# An antibody Fv against Immunity protein 50

The surface of Immunity protein 50 covered by this antibody Fv was built from beta strands, their connecting loops and a neighbouring helix. Part of it was aromatic and aliphatic, and part was rich in charged side chains.

Target sequence: MEASELRLNNLLMYEDSIVPIIGMENNDESVIVKINSLTSVDYKKLKPIALTAEWFSRLGFKEAYRSKSRVRFDLPNYCRYDFDLDSNKILQGFLFFGNYIKCNYLHQLQNIYFTLTGEELKIEPAISAVPKVQITLS

Starting Fv: VH: QVQLVQSGAEVKKPGASVKVSCKAFGYTSRAYAIHWVRQAPGQGLEWVGWIYMARGITNYAQKFQGRVTMTRDTSISTAYMELSRLRSDDTAVYYCARQELMATYIDIWGQGTMVTVSS VL: DIQMTQSPSSVSASVGDRVTIACRASESISYNLNWYQQRPGKAPQLLIYAANNLESGVPSRFSGSGSGTDFTLTINSLQPEDFATYYCQQSGKNPYTFGGGTKLEIK

Structure prediction before any mutation:
Amino acid sequence: MEASELRLNNLLMYEDSIVPIIGMENNDESVIVKINSLTSVDYKKLKPIALTAEWFSRLGFKEAYRSKSRVRFDLPNYCRYDFDLDSNKILQGFLFFGNYIKCNYLHQLQNIYFTLTGEELKIEPAISAVPKVQITLS
Amino acid sequence: QVQLVQSGAEVKKPGASVKVSCKAFGYTSRAYAIHWVRQAPGQGLEWVGWIYMARGITNYAQKFQGRVTMTRDTSISTAYMELSRLRSDDTAVYYCARQELMATYIDIWGQGTMVTVSS
Amino acid sequence: DIQMTQSPSSVSASVGDRVTIACRASESISYNLNWYQQRPGKAPQLLIYAANNLESGVPSRFSGSGSGTDFTLTINSLQPEDFATYYCQQSGKNPYTFGGGTKLEIK
């Protein structure tokens, strides 16, 4: 993952949490990414989020259909997203009116969608953050 | 329900122009194309072109290049196809049909608009 | 442009028959082949997408197969409502192109 792939609002994994990019700054040694009001990290500490059926489900999409080579994801408002699968059942990309666009990661989908529509991809606010409950008996 | 509703039948003389409308209902996004496909009486389906609603980008079949113009008004979810310099062999039913951005198929068709070109 | 050739152009069959319709692309389109059904006087309707996936509400007697350049639509145990014209359509390369159609008539 190169720093040049990243844009404000991209969703990435930082440790075990999904975080948005809310700021970016180039210094002499690397690109520093702000992920909340208090935290900035080297972009190399961020990991891309693979487009899997599980991640689509966690982001609020419904898997409407699956075959050997293709899967359809639906939003409640009748929007359909068809993706090609490879031999290992990994999402590879989609056709844009007869032109294949490779798309393996969430931030890539966000950037392609923004380029093609001029709008940010609307992702159902499915809660992926699970509250950690720590029970301490003293 | 999602549906496409087209304007009514038209009768035109050779040399005139016709503009057909296609209004989409039940959509919350502009990330789709409207294809126009025509069918002459007793004949098969012939692709005319598409317009991508979000950006207004168009793609026309070579046969219609220079005679067809596709436009849209996103505020009312309506696509238009205008065909100029009409000939008798332009007589056909003209369908609008939807393809979503990331789909590889046309999933919803309008009811069709009969355009008759006669002298 | 990719040329789509359907065969046969028409077929007569009886209720209960098994019918197979062929579609050939002039170059590889992978699995990007769709089938549409058009009943007389009606708009086309999506039947099968991506070669072998049934659209919602399509009866299981319909099936699609093939990849690359050669594709088939099969109707098992033909019903009265299946007498219609069937079109294949490629979506692998712009511009999209349709086959010439196959008219299925009652014998």
């Amino acid at each position: 993952m190169e720093a040049s792939e990243l844009r404000l609002n991209n969703l990435l994994m930082y440790e075990d949490s999904i975080v948005p990019i809310i700021g970016m700054e180039n210094n002499d040694e690397s690109v520093i990414v702000k992920i909340n009001s208090l935290t900035s990290v080297d972009y190399k500490k961020l990991k891309p989020i693979a487009l899997t059926a599980e991640w689509f489900s966690r982001l609020g999409f419904k898997e409407a259909y699956r075959s050997k080579s293709r899967v359809r994801f639906d939003l409640p408002n009748y929007c359909r997203y068809d993706f090609d699968l490879d031999s290992n059942k990994i999402l590879q990309g989609f056709l844009f009116f007869g032109n294949y666009i490779k798309c393996n990661y969430l931030h890539q989908l966000q950037n392609i969608y923004f380029t093609l529509t001029g709008e940010e991809l609307k992702i159902e606010p499915a809660i992926s953050a699970v509250p950690k409950v720590q029970i301490t008996l003293s | 329900q999602v549906q496409l509703v087209q304007s009514g039948a038209e009768v035109k003389k050779p040399g005139a122009s016709v503009k057909v409308s296609c209004k989409a209902f039940g959509y919350t996004s502009r990330a789709y194309a409207i294809h126009w496909v025509r069918q002459a009486p007793g004949q098969g389906l012939e692709w005319v072109g598409w317009i991508y609603m979000a950006r207004g980008i168009t793609n026309y079949a070579q046969k219609f290049q220079g005679r067809v113009t596709m436009t849209r008004d996103t505020s009312i979810s309506t696509a238009y196809m205008e065909l100029s310099r009409l000939r008798s062999d332009d007589t056909a039913v003209y369908y609008c049909a939807r393809q979503e951005l990331m789909a590889t198929y046309i999933d919803i068709w309008g009811q069709g608009t009969m355009v008759t070109v006669s002298s | 442009d990719i040329q789509m050739t359907q065969s046969p152009s028409s077929v007569s069959a009886s209720v209960g028959d098994r019918v197979t319709i062929a579609c050939r692309a002039s170059e590889s389109i992978s699995y990007n082949l769709n089938w549409y059904q058009q009943r007389p006087g009606k708009a086309p309707q999506l039947l099968i997408y991506a070669a072998n996936n049934l659209e919602s509400g399509v009866p299981s007697r319909f099936s699609g197969s093939g990849s690359g350049t050669d594709f088939t639509l099969t109707i098992n145990s033909l019903q009265p409502e299946d007498f219609a014209t069937y079109y294949c359509q490629q979506s692998g390369k712009n511009p999209y192109t349709f086959g010439g159609g196959t008219k299925l008539e009652i014998k």

Every structure and binding effect described here was computed, and none was measured. Binder residues carry H: or L: for the heavy or light chain, and target residues have no prefix. Numbering runs sequentially along each chain and follows no antibody scheme. Each round started from the running best.

## CDR-L3 and CDR-H3 along the strands

Round 1 tried L:S91Y, at a CDR-L3 serine that only grazed Leu95 and Gly98. In the prediction, the swap appeared to compromise binding, and it was dropped. The variant could not be placed reliably on the target, so its contacts were unknown. The site may have lacked room for a tyrosine ring.

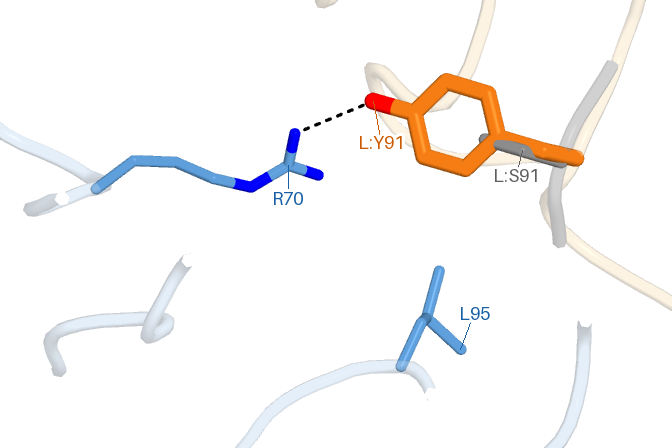
L:S91Y beside Arg70 and Leu95, with the old side chain in gray, the new one in orange and target residues in blue. Throughout, dashed lines are the polar contacts of just the one model drawn; the text follows the consensus of the predictions, so the two can differ.

Round 2 made H:M102F in CDR-H3, where the methionine lay against Tyr81 and Phe94. Carrying this swap, the binder formed a predicted interaction far stronger than that of the starting design, and it became the running best. The phenylalanine kept both aromatic partners and also reached Leu109, while H:Ile57 came to rest on Phe96. A broad, rigid ring probably filled this hydrophobic pocket better than a flexible thioether chain.

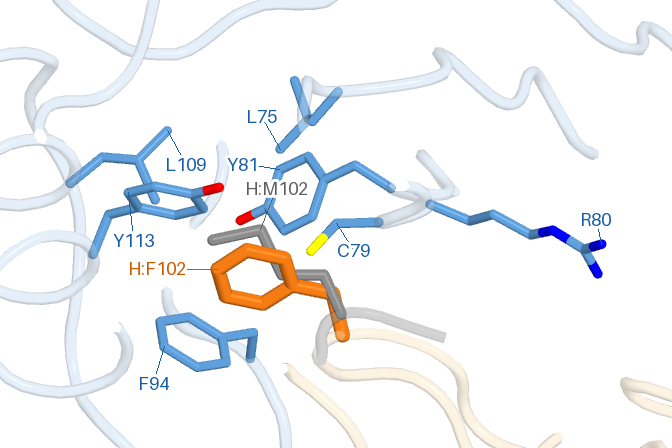
H:M102F among target residues including Tyr81, Phe94, Leu109 and Tyr113.

Round 3 combined H:D107F + L:S91K. The aspartate had made glancing contact with Arg80, as had the serine with Leu95 and Gly98. Once these swaps were made, the modelled interaction was severely undermined, and neither was kept. No dependable structure emerged to apportion the blame. Both variants with a larger residue at L:Ser91 had lost ground, which suggested crowding, although removing an acid near Arg80 could also have mattered.

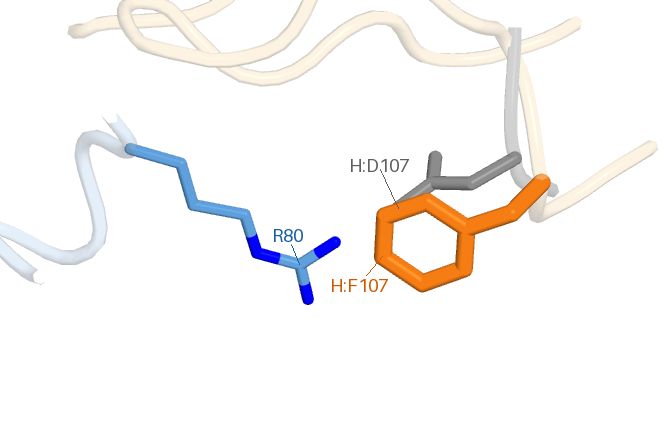
H:D107F near Arg80, with the variant laid onto the earlier design's pose.

## CDR-H2 and the charged patch

Round 4 paired H:I57L + H:Y105E. The CDR-H2 isoleucine had touched Phe96, and the CDR-H3 tyrosine had hydrogen-bonded to Arg80. By the computation, the pair appeared to boost binding, and both swaps were carried forward. H:Leu57 stayed on Phe96, while H:Glu105 formed a salt bridge with Arg72 despite lying near the like-charged Asp82.

Asp82 also gained a main-chain hydrogen bond with H:Phe102 and bonds to the backbone and side chain of H:Thr104. In exchange, L:Tyr49 lost its hydrogen bond to Arg72, and L:Asn94 let go of Gly98. The salt bridge and a better-seated CDR-H3 offered a plausible explanation, but neither swap was tested alone.

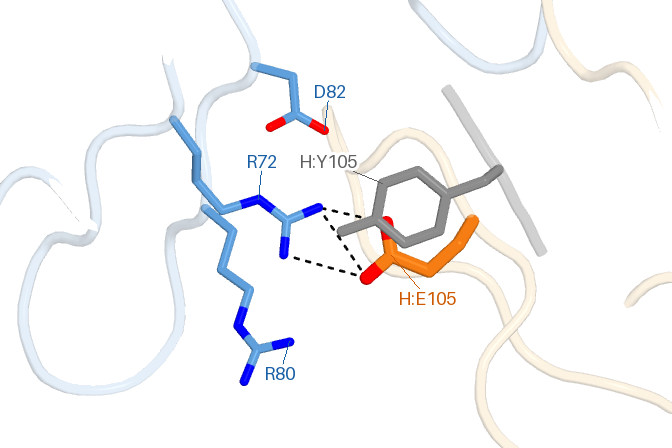
H:Y105E with Arg72, Arg80 and Asp82.

Round 5 tried H:R55L in CDR-H2, where the arginine donated a hydrogen bond to the backbone of Thr115. With leucine there, the predicted interaction roughly matched that of the running best, which stayed in place. The new side chain leaned on Leu116, so a hydrophobic contact may have compensated for the polar one, or neither was worth much.

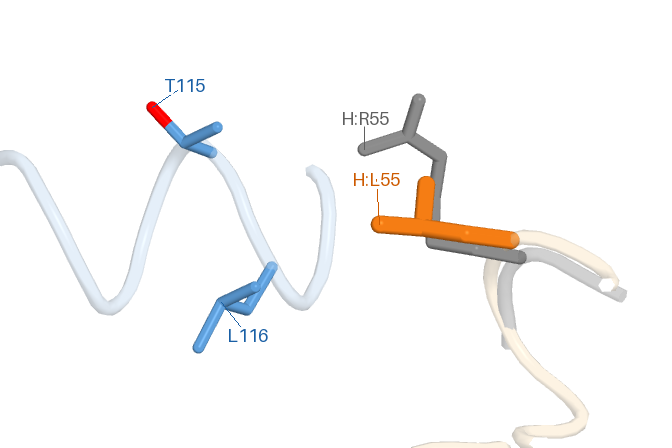
H:R55L next to Thr115 and Leu116.

## The light-chain rim

Round 6 introduced L:G92M, at a CDR-L3 glycine that brushed Leu95 and Gly98. Once it was made, the computed interaction was essentially preserved, and the swap was not adopted. Methionine engaged those residues no more closely than glycine had. Elsewhere, H:Ser29 picked up Asn77 and H:Phe102 reached Leu75, while the hydrogen bonds from H:Phe102 and H:Thr104 to Asp82 disappeared. These changes may have cancelled out.

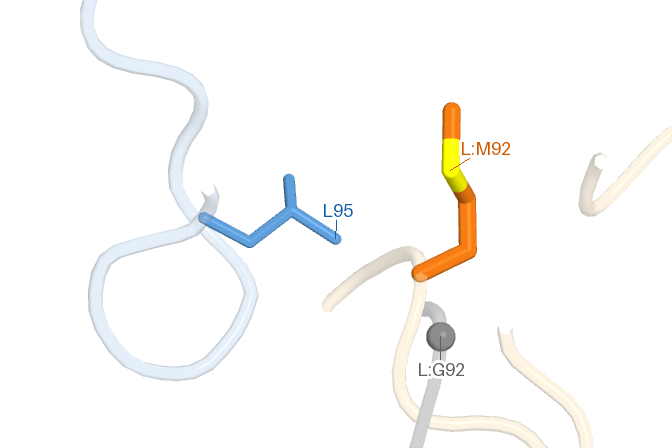
L:G92M beside Leu95.

Round 7 made L:N52Y in CDR-L2, where the asparagine had no consistent partner on the target. In the model, the swap appeared neutral, and the asparagine was retained. The tyrosine lay against Ser67 and hydrogen-bonded to it, and H:Arg55 gained contact with Leu116. However, L:Tyr31 lost its own hold on Ser67, so one tyrosine had probably just taken over from another.

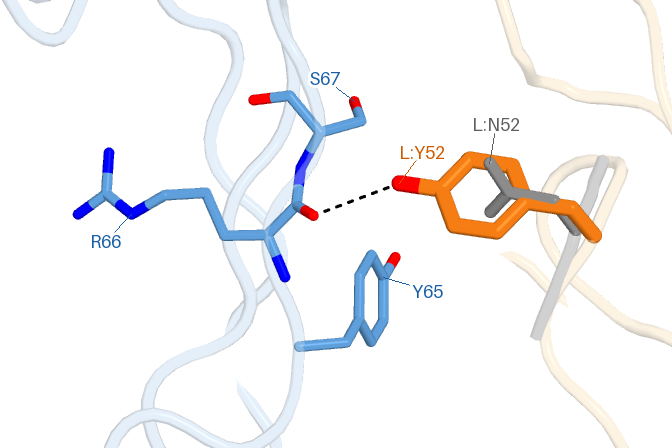
L:N52Y alongside Tyr65, Arg66 and Ser67.

## Heavy-chain contacts at Arg80 and the helix

Round 8 tested H:E100W, replacing a CDR-H3 glutamate that was salt-bridged to Arg80. Carrying tryptophan, the binder was predicted to interact about as well as the running best, which was left unchanged. The indole spread across Asn77, Tyr78, Cys79 and Arg80, and H:Thr28 and H:Ser29 found hydrogen bonds to Asn77 and Tyr78, respectively. Besides the salt bridge, the binder gave up the bond from H:Trp50 to the Phe97 backbone and the contacts of H:Leu57 with Phe96 and L:Tyr31 with Ser67. The new surface apparently only repaid those losses.

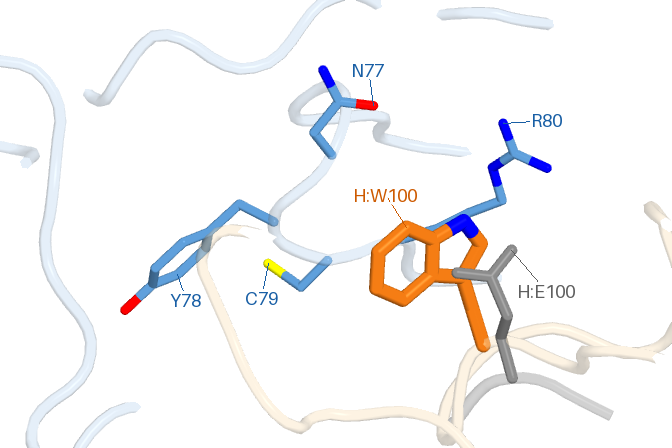
H:E100W with Asn77, Tyr78, Cys79 and Arg80.

Round 9 applied H:R55G to the arginine that bonded to the Thr115 backbone. Once this swap was made, the predicted interaction was strengthened, and the variant became the running best. Glycine made no lasting contact itself, but H:Phe102 now reached Ile112 and H:Ala103 settled against Arg80. Since leucine had been neutral, removing the charge was unlikely to be the whole reason. Glycine's small size or backbone freedom may have let the neighbouring loops sit better.

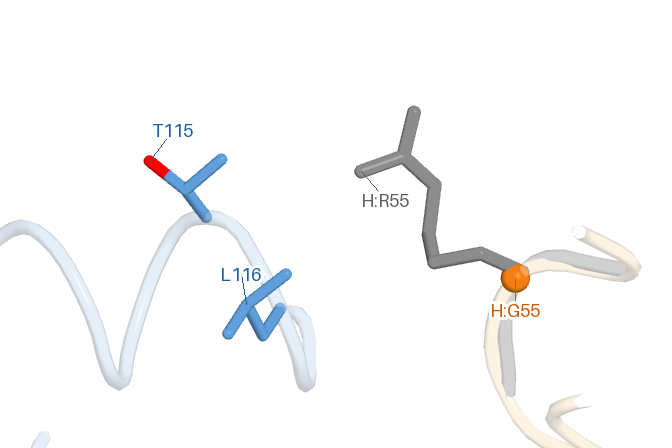
H:R55G near Thr115 and Leu116.

## The centre of CDR-H3

Round 10 combined H:F102L + H:T104R. The phenylalanine had nestled among Tyr81, Phe94, Ile112 and Leu116, its main chain paired with that of Asp82. The threonine had hydrogen-bonded to Arg70 and Asp82. According to the prediction, the pair appeared to compromise binding badly, and it was discarded. No trustworthy binding geometry was obtained. Leucine may have underfilled the pocket, or arginine may have disrupted the polar network and repelled Arg70, but the effects could not be separated.

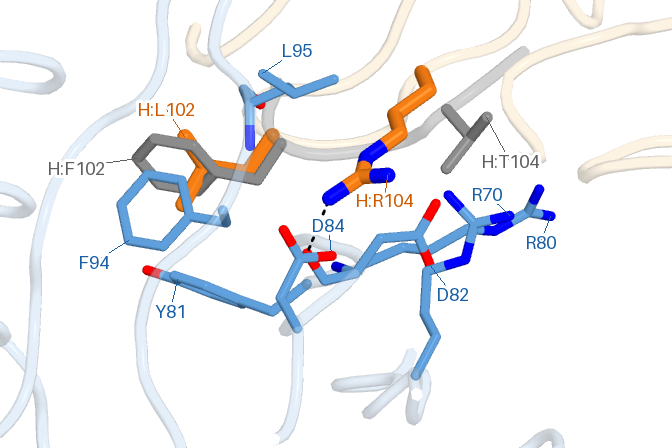
H:F102L + H:T104R amid target residues including Arg70, Tyr81, Asp82 and Phe94.

Round 11 made H:L101F, at a leucine resting on Phe96 and Phe97. With this swap, the binder formed a modelled interaction far weaker than that of the running best, so leucine stayed. The ring kept Phe96 but left Phe97 for Leu116 and Thr117. New contacts arose elsewhere, including a salt bridge from H:Arg30 to Glu119, yet H:Trp50 lost its bond to the Phe97 backbone, H:Leu57 left Phe96 and H:Phe102 left Ile112. The larger side chain probably disturbed the fit around the target's paired phenylalanines.

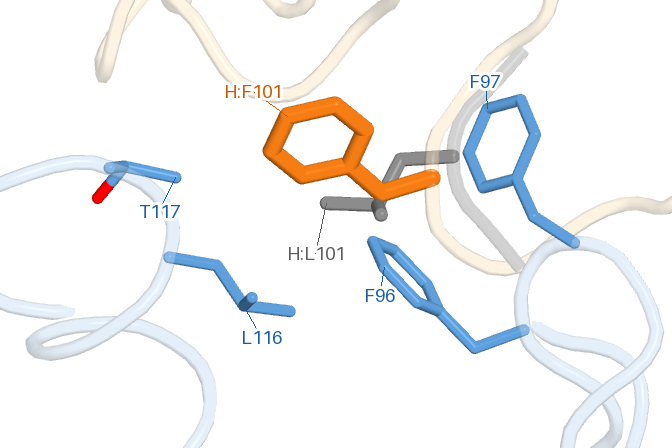
H:L101F with Phe96, Phe97, Leu116 and Thr117.

Round 12 paired H:E105R + L:Y49F. The glutamate, close to Asp82, had by then bridged Arg72 and Arg80, and the framework tyrosine had lain against Tyr65 and Arg72. Once both swaps were made, the computed interaction was greatly undermined, and they were set aside. The Fv shifted, and neither new residue held on to the target. Despite some new packing elsewhere, H:Glu100 lost its salt bridge to Arg80, and H:Phe102 lost Ile112 and its main-chain bond to Asp82. Repulsion between arginines was a likely cause, though the missing hydroxyl could have contributed.

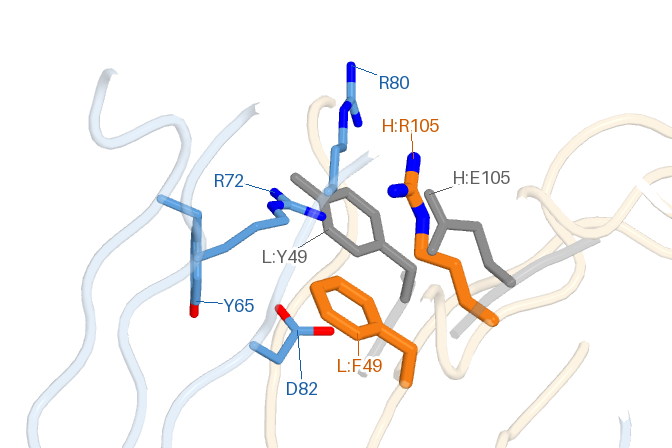
H:E105R + L:Y49F with Tyr65, Arg72, Arg80 and Asp82.

Round 13 tried H:F102M, restoring methionine where the ring contacted Tyr81, Phe94, Ile112 and Leu116. In the calculation, this appeared to compromise binding, and phenylalanine was kept. Methionine preserved the aromatic partners and the main-chain bond to Asp82, but touched Leu109 in place of Ile112 and Leu116. Some neighbouring CDR-H3 contacts were gained, while H:Thr104 and L:Tyr31 lost Arg70. As in round 2, the pocket seemed better suited to an aromatic ring.

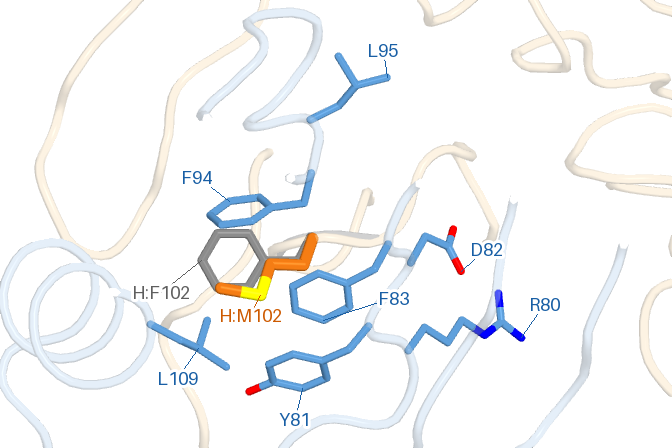
H:F102M among target residues including Tyr81, Asp82, Phe94 and Leu109.

## CDR-H1 beside the helix

Round 14 made H:A31N, at an alanine only just within reach of Thr117. Carrying asparagine, the binder formed a predicted interaction stronger than that of the running best, and the swap was kept. The longer side chain rested against Thr117. H:Phe102 exchanged Ile112 for Phe96, and L:Tyr31 gained a hydrogen bond to the Lys68 backbone. Closing a small gap at the rim may have accounted for the gain.

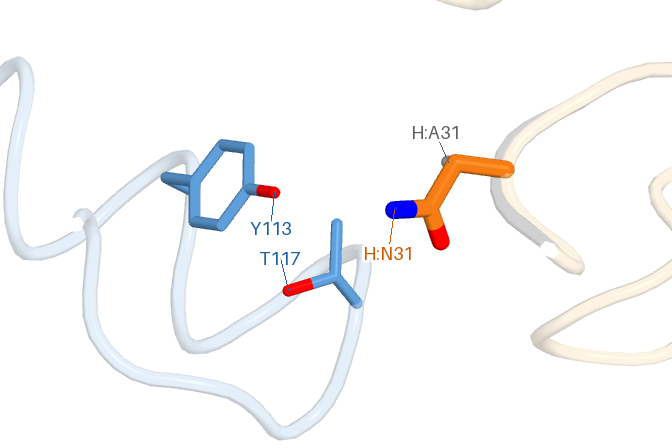
H:A31N beside Tyr113 and Thr117.

## The whole interface

The best design overall carried H:A31N + H:R55G + H:I57L + H:M102F + H:Y105E, with the light chain unchanged. It was predicted to bind far better than the start, and its interface was modelled with confidence.

Final Fv: VH: QVQLVQSGAEVKKPGASVKVSCKAFGYTSRNYAIHWVRQAPGQGLEWVGWIYMAGGLTNYAQKFQGRVTMTRDTSISTAYMELSRLRSDDTAVYYCARQELFATEIDIWGQGTMVTVSS VL: DIQMTQSPSSVSASVGDRVTIACRASESISYNLNWYQQRPGKAPQLLIYAANNLESGVPSRFSGSGSGTDFTLTINSLQPEDFATYYCQQSGKNPYTFGGGTKLEIK

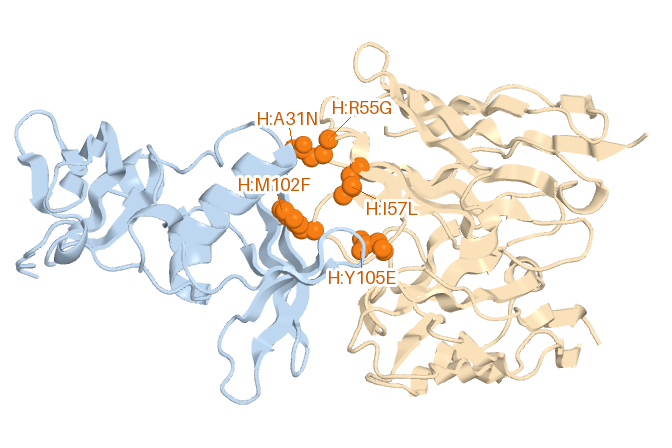
The final complex, with the target in pale blue, the binder in pale orange and side chains that differ from the start as orange spheres.

The predictions favored a hydrophobic core built on CDR-H3, with an aromatic ring at H:102 against Tyr81, Phe94, Phe96 and Leu116, and leucine at H:101 against Phe96 and Phe97. H:Trp50, H:Tyr52 and L:Tyr96 also surrounded Phe97, though they were never varied. On the charged patch, the favored designs placed an acid at H:105 near Arg72 and a small hydroxyl side chain at H:104 between Arg70 and Asp82, with both positions tested only in paired swaps. By the helix, the models preferred glycine at H:55 and asparagine at H:31.

Extra bulk at L:52, L:92 or H:100 brought no predicted gain. The predictions argued against large side chains at L:91, phenylalanine at H:101 and giving up the ring at H:102. Less certainly, they also disfavored arginine at H:104 or H:105, where it would face the target's own arginines.